# Mutating an antibody Fv against Gp62

The target is Gp62: MSQFPERLKYLRKENLLTQKEIANLLNIQRVTYSHYETGRSQPSIDTLILLSNIFDCSIDYLVGISDNKKKV

The starting Fv, numbered sequentially along each chain: VH: QVQLVQSGAEVKKPGASVKVSCKASGYSFRRFMLTWVRQAPGQGLEWMGWISPRFGMTNYAQRLQGRVTMTTDTSTSTAYMELRSLRSDDTAVYYCARLGVYTKDDDEDVENPWGQGTLVTVSS VL: DIQMTQSPSSLSASVGDRVTITCRASQSVYDDLNWYQQKPGKAPKLLISAASFLQSGVPSRFSGSGSGTDFTLTISSLQPDDFATYYCQQEVGSTTTFGQGTKLEIK

All structures and outcomes here are computed predictions, with no binding measurements behind them.

## Asparagine in place of VH Phe55, phenylalanine in place of VH Arg98, tyrosine in place of VL Asp32

This variant is predicted to engage the target far less strongly than the template, here the starting design. In the template, VH Phe55 (CDR-H2) rests on target Leu25 and Ile54, VH Arg98 (CDR-H3) forms a salt bridge with target Glu21, and VL Asp32 (CDR-L1) forms another with target Arg30. The variant has no reliable pose, plausibly because both charge pairs and a hydrophobic contact go at once.

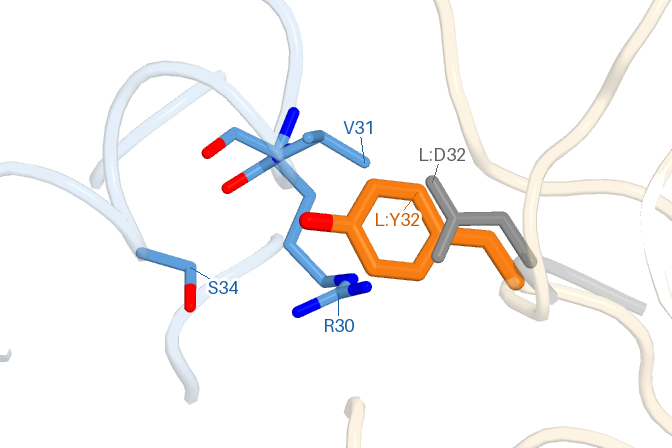
Tyrosine in place of VL Asp32, overlaid on the template's pose near target Arg30 and Val31 (old side chain gray, new orange, target blue). The close-ups each come from a single predicted structure, whose polar contacts are dashed; the discussion ignores those that don't recur across predictions.

## Tyrosine in place of VH Met33, histidine in place of VH Arg54, glutamine in place of VH Arg98

Against the template, this variant is predicted to bind more weakly. VH Met33 (CDR-H1) normally lies against target Glu21 and Asn24, while VH Arg54 (CDR-H2) hydrogen-bonds to the backbone of target Ile54. The new contacts are uncertain, but histidine has less reach than arginine and glutamine cannot form a salt bridge.

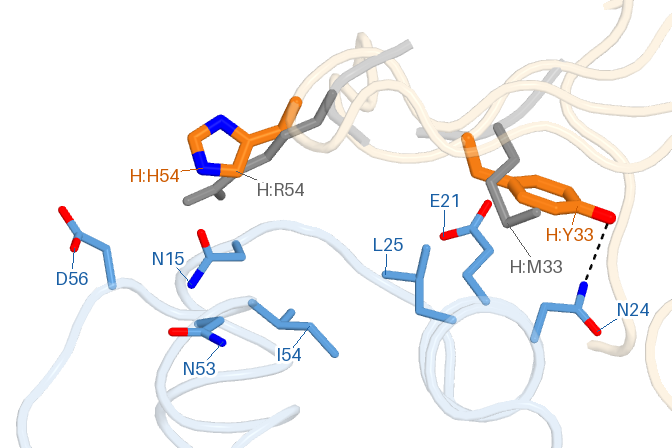
Tyrosine and histidine in place of VH Met33 and Arg54, near target Glu21, Asn24 and Ile54.

## Glutamate in place of VH Arg54, phenylalanine in place of both VL Asp32 and VL Glu91

With these mutations, binding is likely to be much poorer. VL Glu91 (CDR-L3) meets target Lys20 in the template, so the phenylalanines remove acids facing two basic residues, target Lys20 and Arg30. Glutamate also cannot donate VH Arg54's hydrogen bond. No dependable pose emerges to test these explanations.

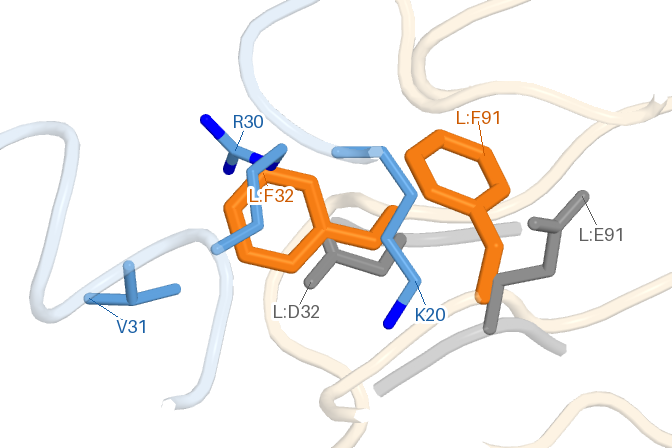
Phenylalanines in place of VL Asp32 and Glu91, overlaid on the template's pose near target Lys20 and Arg30.

## Histidine in place of VH Met33, phenylalanine in place of VH Arg54, aspartate in place of VH Val101

Modelled engagement falls far below the template's. VH Val101 (CDR-H3) only grazes target Thr18 and Lys20, so replacing the other two residues, with their firmer contacts, may matter more. Without a trustworthy pose, that remains a guess.

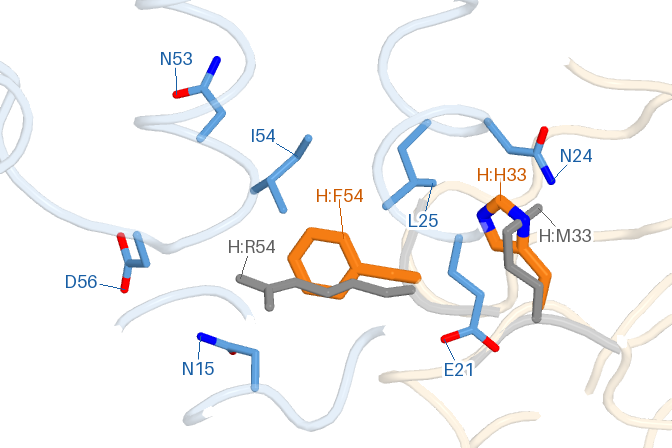
Histidine and phenylalanine in place of VH Met33 and Arg54, overlaid on the template's pose near target Glu21 and Ile54.

## Glycine in place of VH Ser52, lysine in place of VH Arg98

The variant is predicted to bind much more weakly, and its placement is unresolved. Lysine keeps the charge but may not reproduce arginine's hold on both target Glu21 and the Leu16 backbone. VH Ser52 just brushes target Leu25, yet glycine there could loosen CDR-H2.

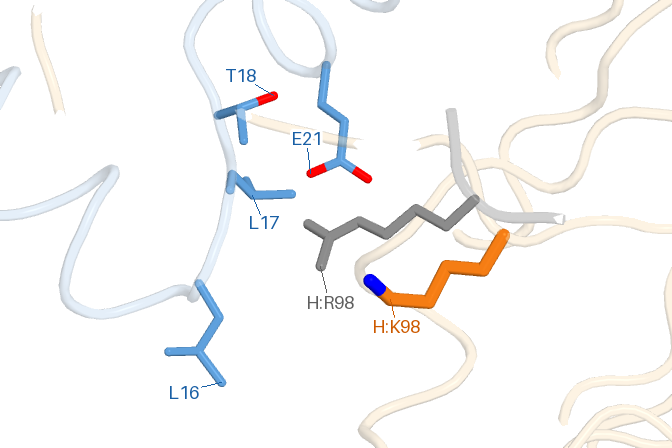
Lysine in place of VH Arg98, near target Leu16 and Glu21.

## Phenylalanine in place of VH Met33, leucine in place of VH Asp107

Binding is likely to be better, and this variant becomes the template. VH Phe33 keeps the contact with target Glu21 and trades Asn24 for Leu25. In CDR-H3, VH Leu107 settles against target Lys13 and Leu16, where aspartate only skimmed Lys13. The added hydrophobic contact apparently outweighs losing VL Asp31's salt bridge to target Arg30 and VL Glu91's packing on target Lys20.

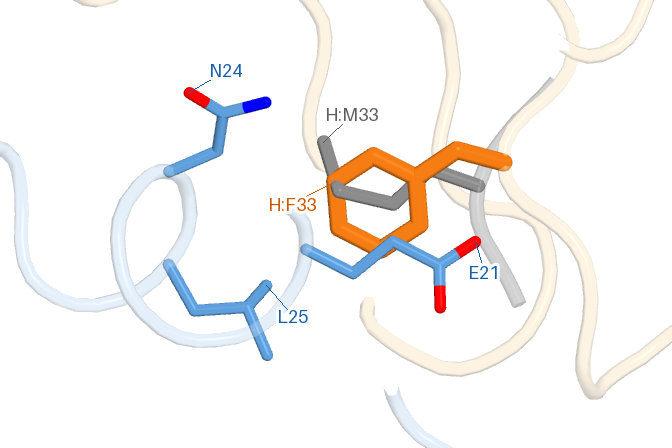
Phenylalanine in place of VH Met33, near target Glu21, Asn24 and Leu25.

## Tyrosine in place of VH Phe32, tryptophan in place of VH Phe55, tyrosine in place of VL Gly93

This variant is predicted to engage less strongly than the template. VH Tyr32 stays peripheral, VH Trp55 adds target Leu17 and a hydrogen bond to the Ile54 backbone, and VL Tyr93 (CDR-L3) spreads over target Asn27, Ile28 and Gln29. Elsewhere, VH Arg98 loses its salt bridge and VH Val101 and Leu107 lose packing. Bigger rings may gain locally while unsettling CDR-H3.

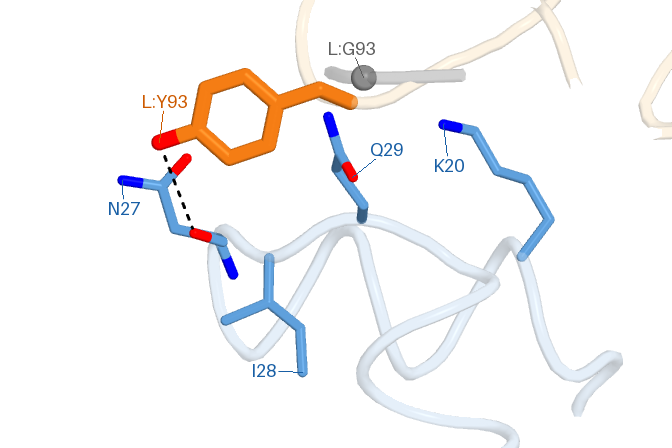
Tyrosine in place of VL Gly93, near target Asn27, Ile28 and Gln29.

## Leucine in place of VH Gly100, aspartate in place of VL Glu91, alanine in place of VL Val92

Here the prediction is tighter binding, and the mutations enter the template. VL Asp91 keeps its backbone hydrogen bond to target Lys20 and now also packs against it. VL Ala92 bonds backbone to backbone with target Arg30, which valine scarcely reached, suggesting that smaller side chains let CDR-L3 approach more closely. VH Leu100 makes no lasting contact.

Elsewhere, VH Arg54 bonds to target Asn15 and VH Phe55 gains target Leu17. VH Arg98 loses its salt bridge, so that pairing appears dispensable here.

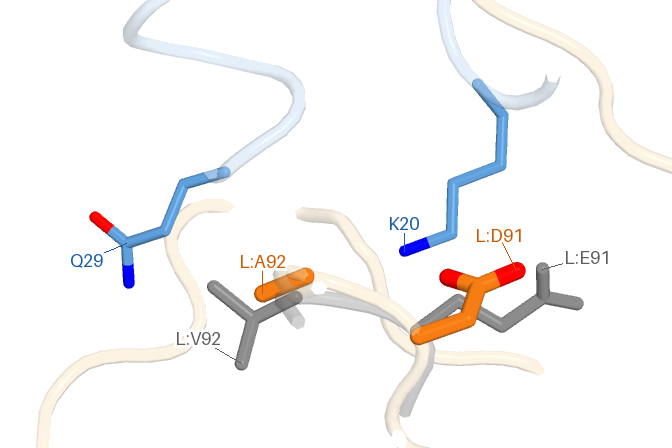
Aspartate and alanine in place of VL Glu91 and Val92, near target Lys20 and Gln29.

## Asparagine in place of VH Arg31, leucine in place of VL Asp32

Binding is likely to be far poorer, with no well-defined pose. Leucine resembles aspartate in size but cannot pair with target Arg30. Asparagine may also be too short to rest on target Leu16 as VH Arg31 (CDR-H1) does.

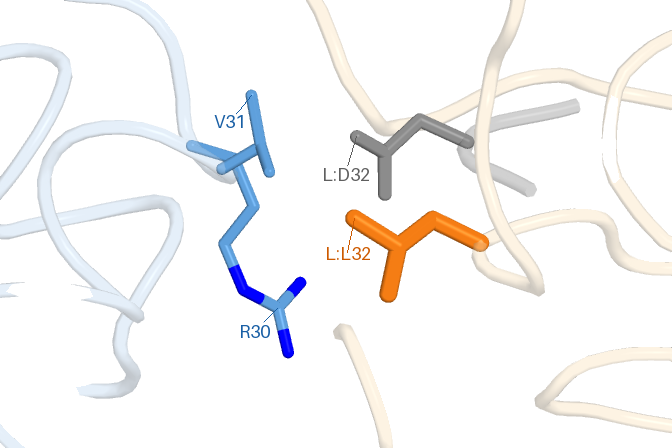
Leucine in place of VL Asp32, near target Arg30 and Val31.

## Lysine in place of VH Phe55, tyrosine in place of VH Asp105, asparagine in place of VH Asp106

Predicted engagement is much weaker, and the pose is again uncertain. Lysine brings a charge to the hydrophobic patch of target Leu17, Leu25 and Ile54. In CDR-H3, VH Asp105 has little contact to lose, but asparagine cannot keep VH Asp106's salt bridge with target Arg12.

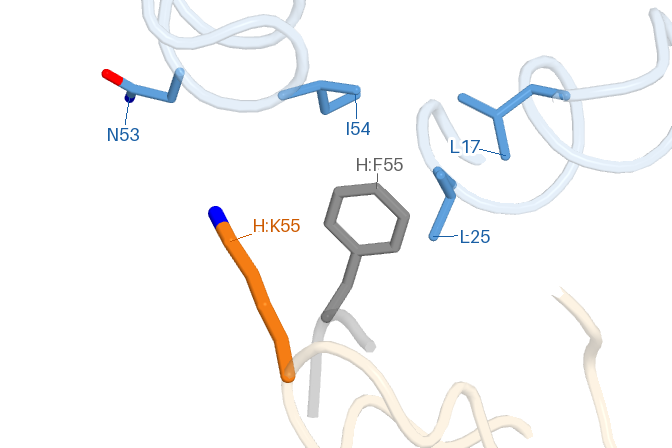
Lysine in place of VH Phe55, overlaid on the template's pose near target Leu17, Leu25 and Ile54.

## Glycine in place of VH Arg31, glutamate in place of VL Tyr30, tyrosine in place of VL Gly93

The variant is expected to bind far more weakly than the template. VH Gly31 largely gives up target Leu16. VL Glu30 (CDR-L1) still meets target Val31, though a charged group is probably a worse partner for it than a ring. VL Tyr93 reaches target Gln29 but drops glycine's backbone bond to target Lys20.

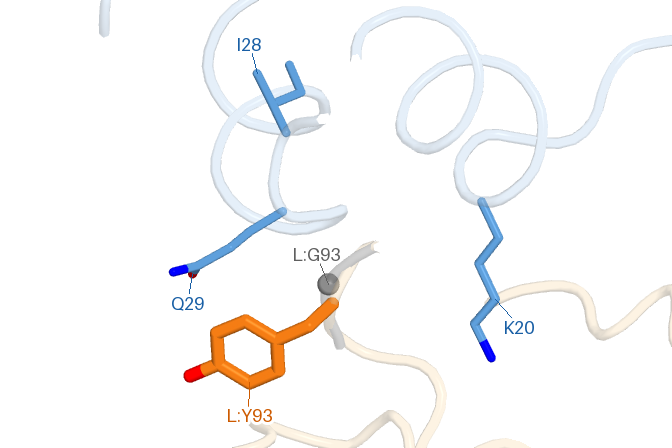
Tyrosine in place of VL Gly93, near target Lys20 and Gln29.

## Lysine in place of VH Arg54, asparagine in place of VL Tyr30, tryptophan in place of VL Asp91

Binding is likely to be much poorer. VH Lys54 loses arginine's hydrogen bonds to target Asn15, while VL Asn30 stays on target Val31. VL Trp91 covers target Lys20 and Arg30, but its bulk may displace CDR-L3: VL Ala92 loses its bond to target Arg30, and VL Ser94 its bond to target Asn27.

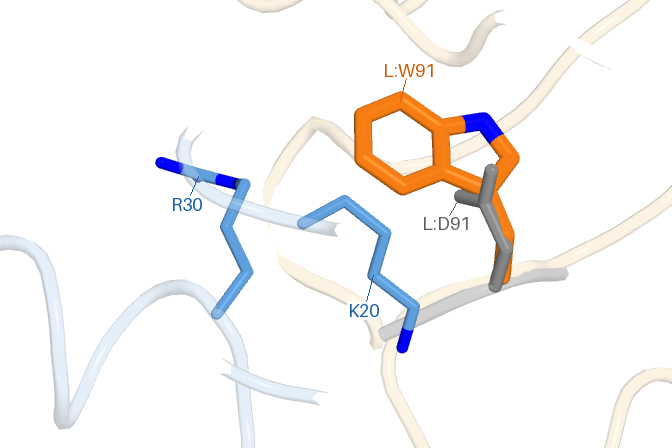
Tryptophan in place of VL Asp91, near target Lys20 and Arg30.

## Serine in place of VH Arg54, tyrosine in place of VL Asp91

This variant is also predicted to engage far less strongly. Serine does not reach target Asn15, and tyrosine keeps only the backbone bond to target Lys20. The same two neighbouring CDR-L3 bonds disappear, again suggesting that a ring fits badly. VH Arg98 regains its salt bridge, evidently without compensating.

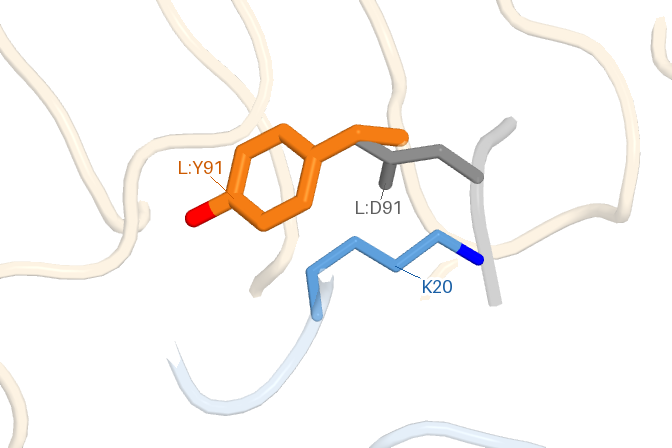
Tyrosine in place of VL Asp91, near target Lys20.

## Leucine in place of VH Phe55, tyrosine in place of VH Asp106

Against the template, modelled binding is much weaker. VH Leu55 keeps target Leu25 but misses Leu17 and Ile54, so hydrophobicity alone seems insufficient. VH Tyr106 leans on target Lys13, giving up the salt bridge to Arg12 and the bond to the Gln19 backbone.

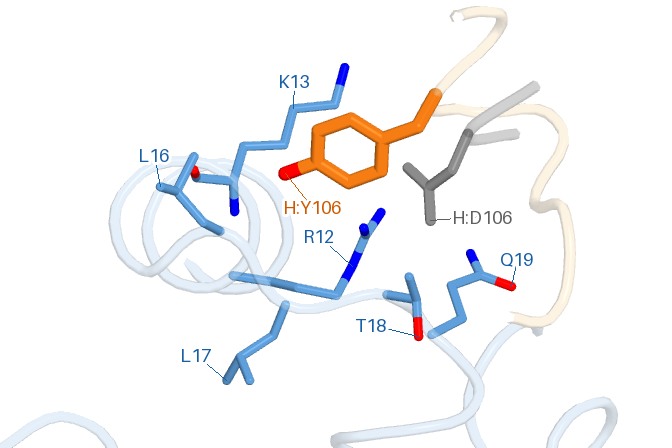
Tyrosine in place of VH Asp106, near target Arg12, Lys13 and Gln19.

## Phenylalanine in place of both VH Leu99 and VH Val101, alanine in place of VL Gly93

Binding is likely to be comparable, and the template is unchanged. VH position 99 stays off the target, VH Phe101 sits more firmly than valine on target Lys20, and VL Ala93 preserves the backbone bond to that lysine. The modest extra packing brings no evident benefit.

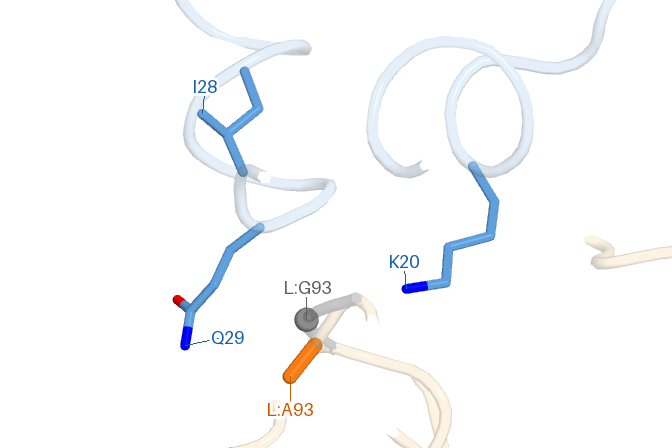
Alanine in place of VL Gly93, near target Lys20 and Gln29.

## Proline in place of VH Val101, serine in place of VH Val110, threonine in place of VL Gly93

This variant is predicted to engage more strongly and becomes the template. VH Pro101 gains a backbone hydrogen bond to target Lys20, perhaps by stiffening CDR-H3 in a suitable shape. VL Thr93 exchanges its own bond to that lysine for packing on target Gln29, and VL Ser94 shifts its packing from target Asn27 to Asn24. VH position 110 has no stable contact before or after.

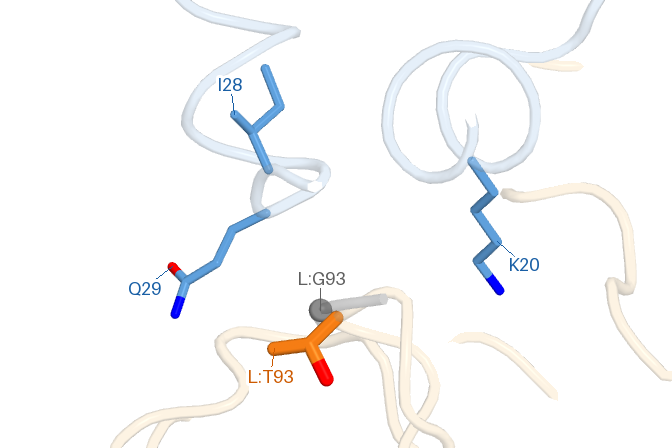
Threonine in place of VL Gly93, near target Lys20 and Gln29.

## Glutamate in place of VH Asp106, histidine in place of VL Gln55

Variant and template are predicted to bind about equally, so the template stays. VH Asp106 now contacts only target Thr18, and the longer glutamate restores the links to target Arg12 and Gln19. VL position 55 (CDR-L2) remains outside the interface. The contacts do not explain why nothing improves.

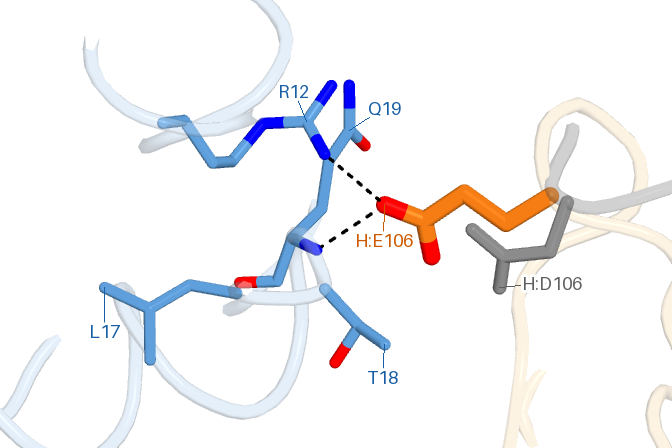
Glutamate in place of VH Asp106, near target Arg12, Thr18 and Gln19.

## Aspartate in place of VH Phe32, glutamate in place of VL Asp32

Binding is likely to be far poorer. VH Asp32 loses a marginal contact with target Glu21, which its charge may repel. VL Glu32 keeps the salt bridge to target Arg30, but VH Pro101 and VL Ala92 lose their backbone bonds to the target. Either mutation could be shifting the loops.

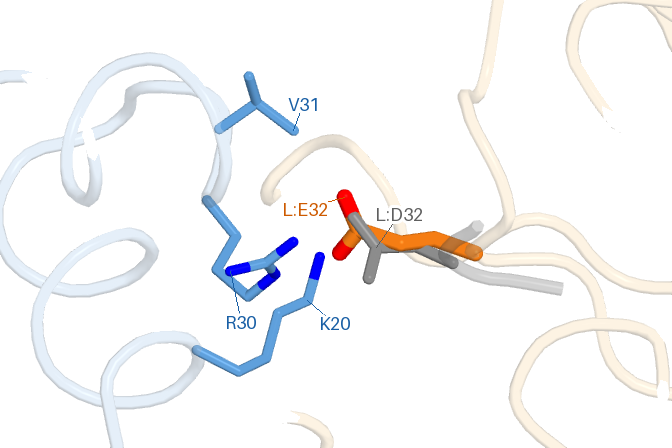
Glutamate in place of VL Asp32, near target Lys20 and Arg30.

## What Gp62 wants from a binder

The best design carries VH Phe33, Leu100, Pro101, Leu107 and Ser110 with VL Asp91, Ala92 and Thr93. It is predicted to bind far better than the starting Fv, with moderate confidence in its interface.

Its sequence: VH: QVQLVQSGAEVKKPGASVKVSCKASGYSFRRFFLTWVRQAPGQGLEWMGWISPRFGMTNYAQRLQGRVTMTTDTSTSTAYMELRSLRSDDTAVYYCARLLPYTKDDLEDSENPWGQGTLVTVSS VL: DIQMTQSPSSLSASVGDRVTITCRASQSVYDDLNWYQQKPGKAPKLLISAASFLQSGVPSRFSGSGSGTDFTLTISSLQPDDFATYYCQQDATSTTTFGQGTKLEIK

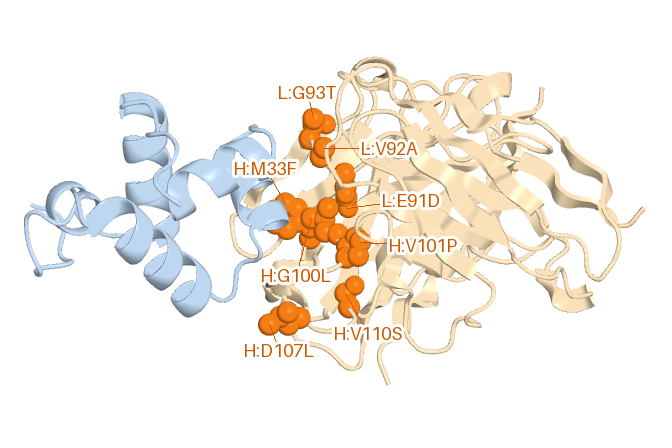
The final complex, with the target pale blue, the binder pale orange and mutated side chains as orange spheres.

Every variant combines mutations, so individual preferences are inferences. The predictions favor short acids facing the target's helical Lys20 and Arg30: VL Asp91 and Asp32, respectively, form salt bridges with them in the final model. They also favor phenylalanine at VH 33 and 55, which together cover target Leu17, Leu25 and Ile54, and arginine at VH 54 for the backbone of target Asn15.

Around this core, the predictions favor compact residues at VL 92 and 93, proline at VH 101 and an acid at VH 106, while keeping VL Tyr30 on target Val31 and VH Arg31 on target Leu16. They disfavor rings at VL 91 and 93, and every tested replacement of VL Asp32 or VH Arg54, Phe55 or Arg98, even those that preserve charge.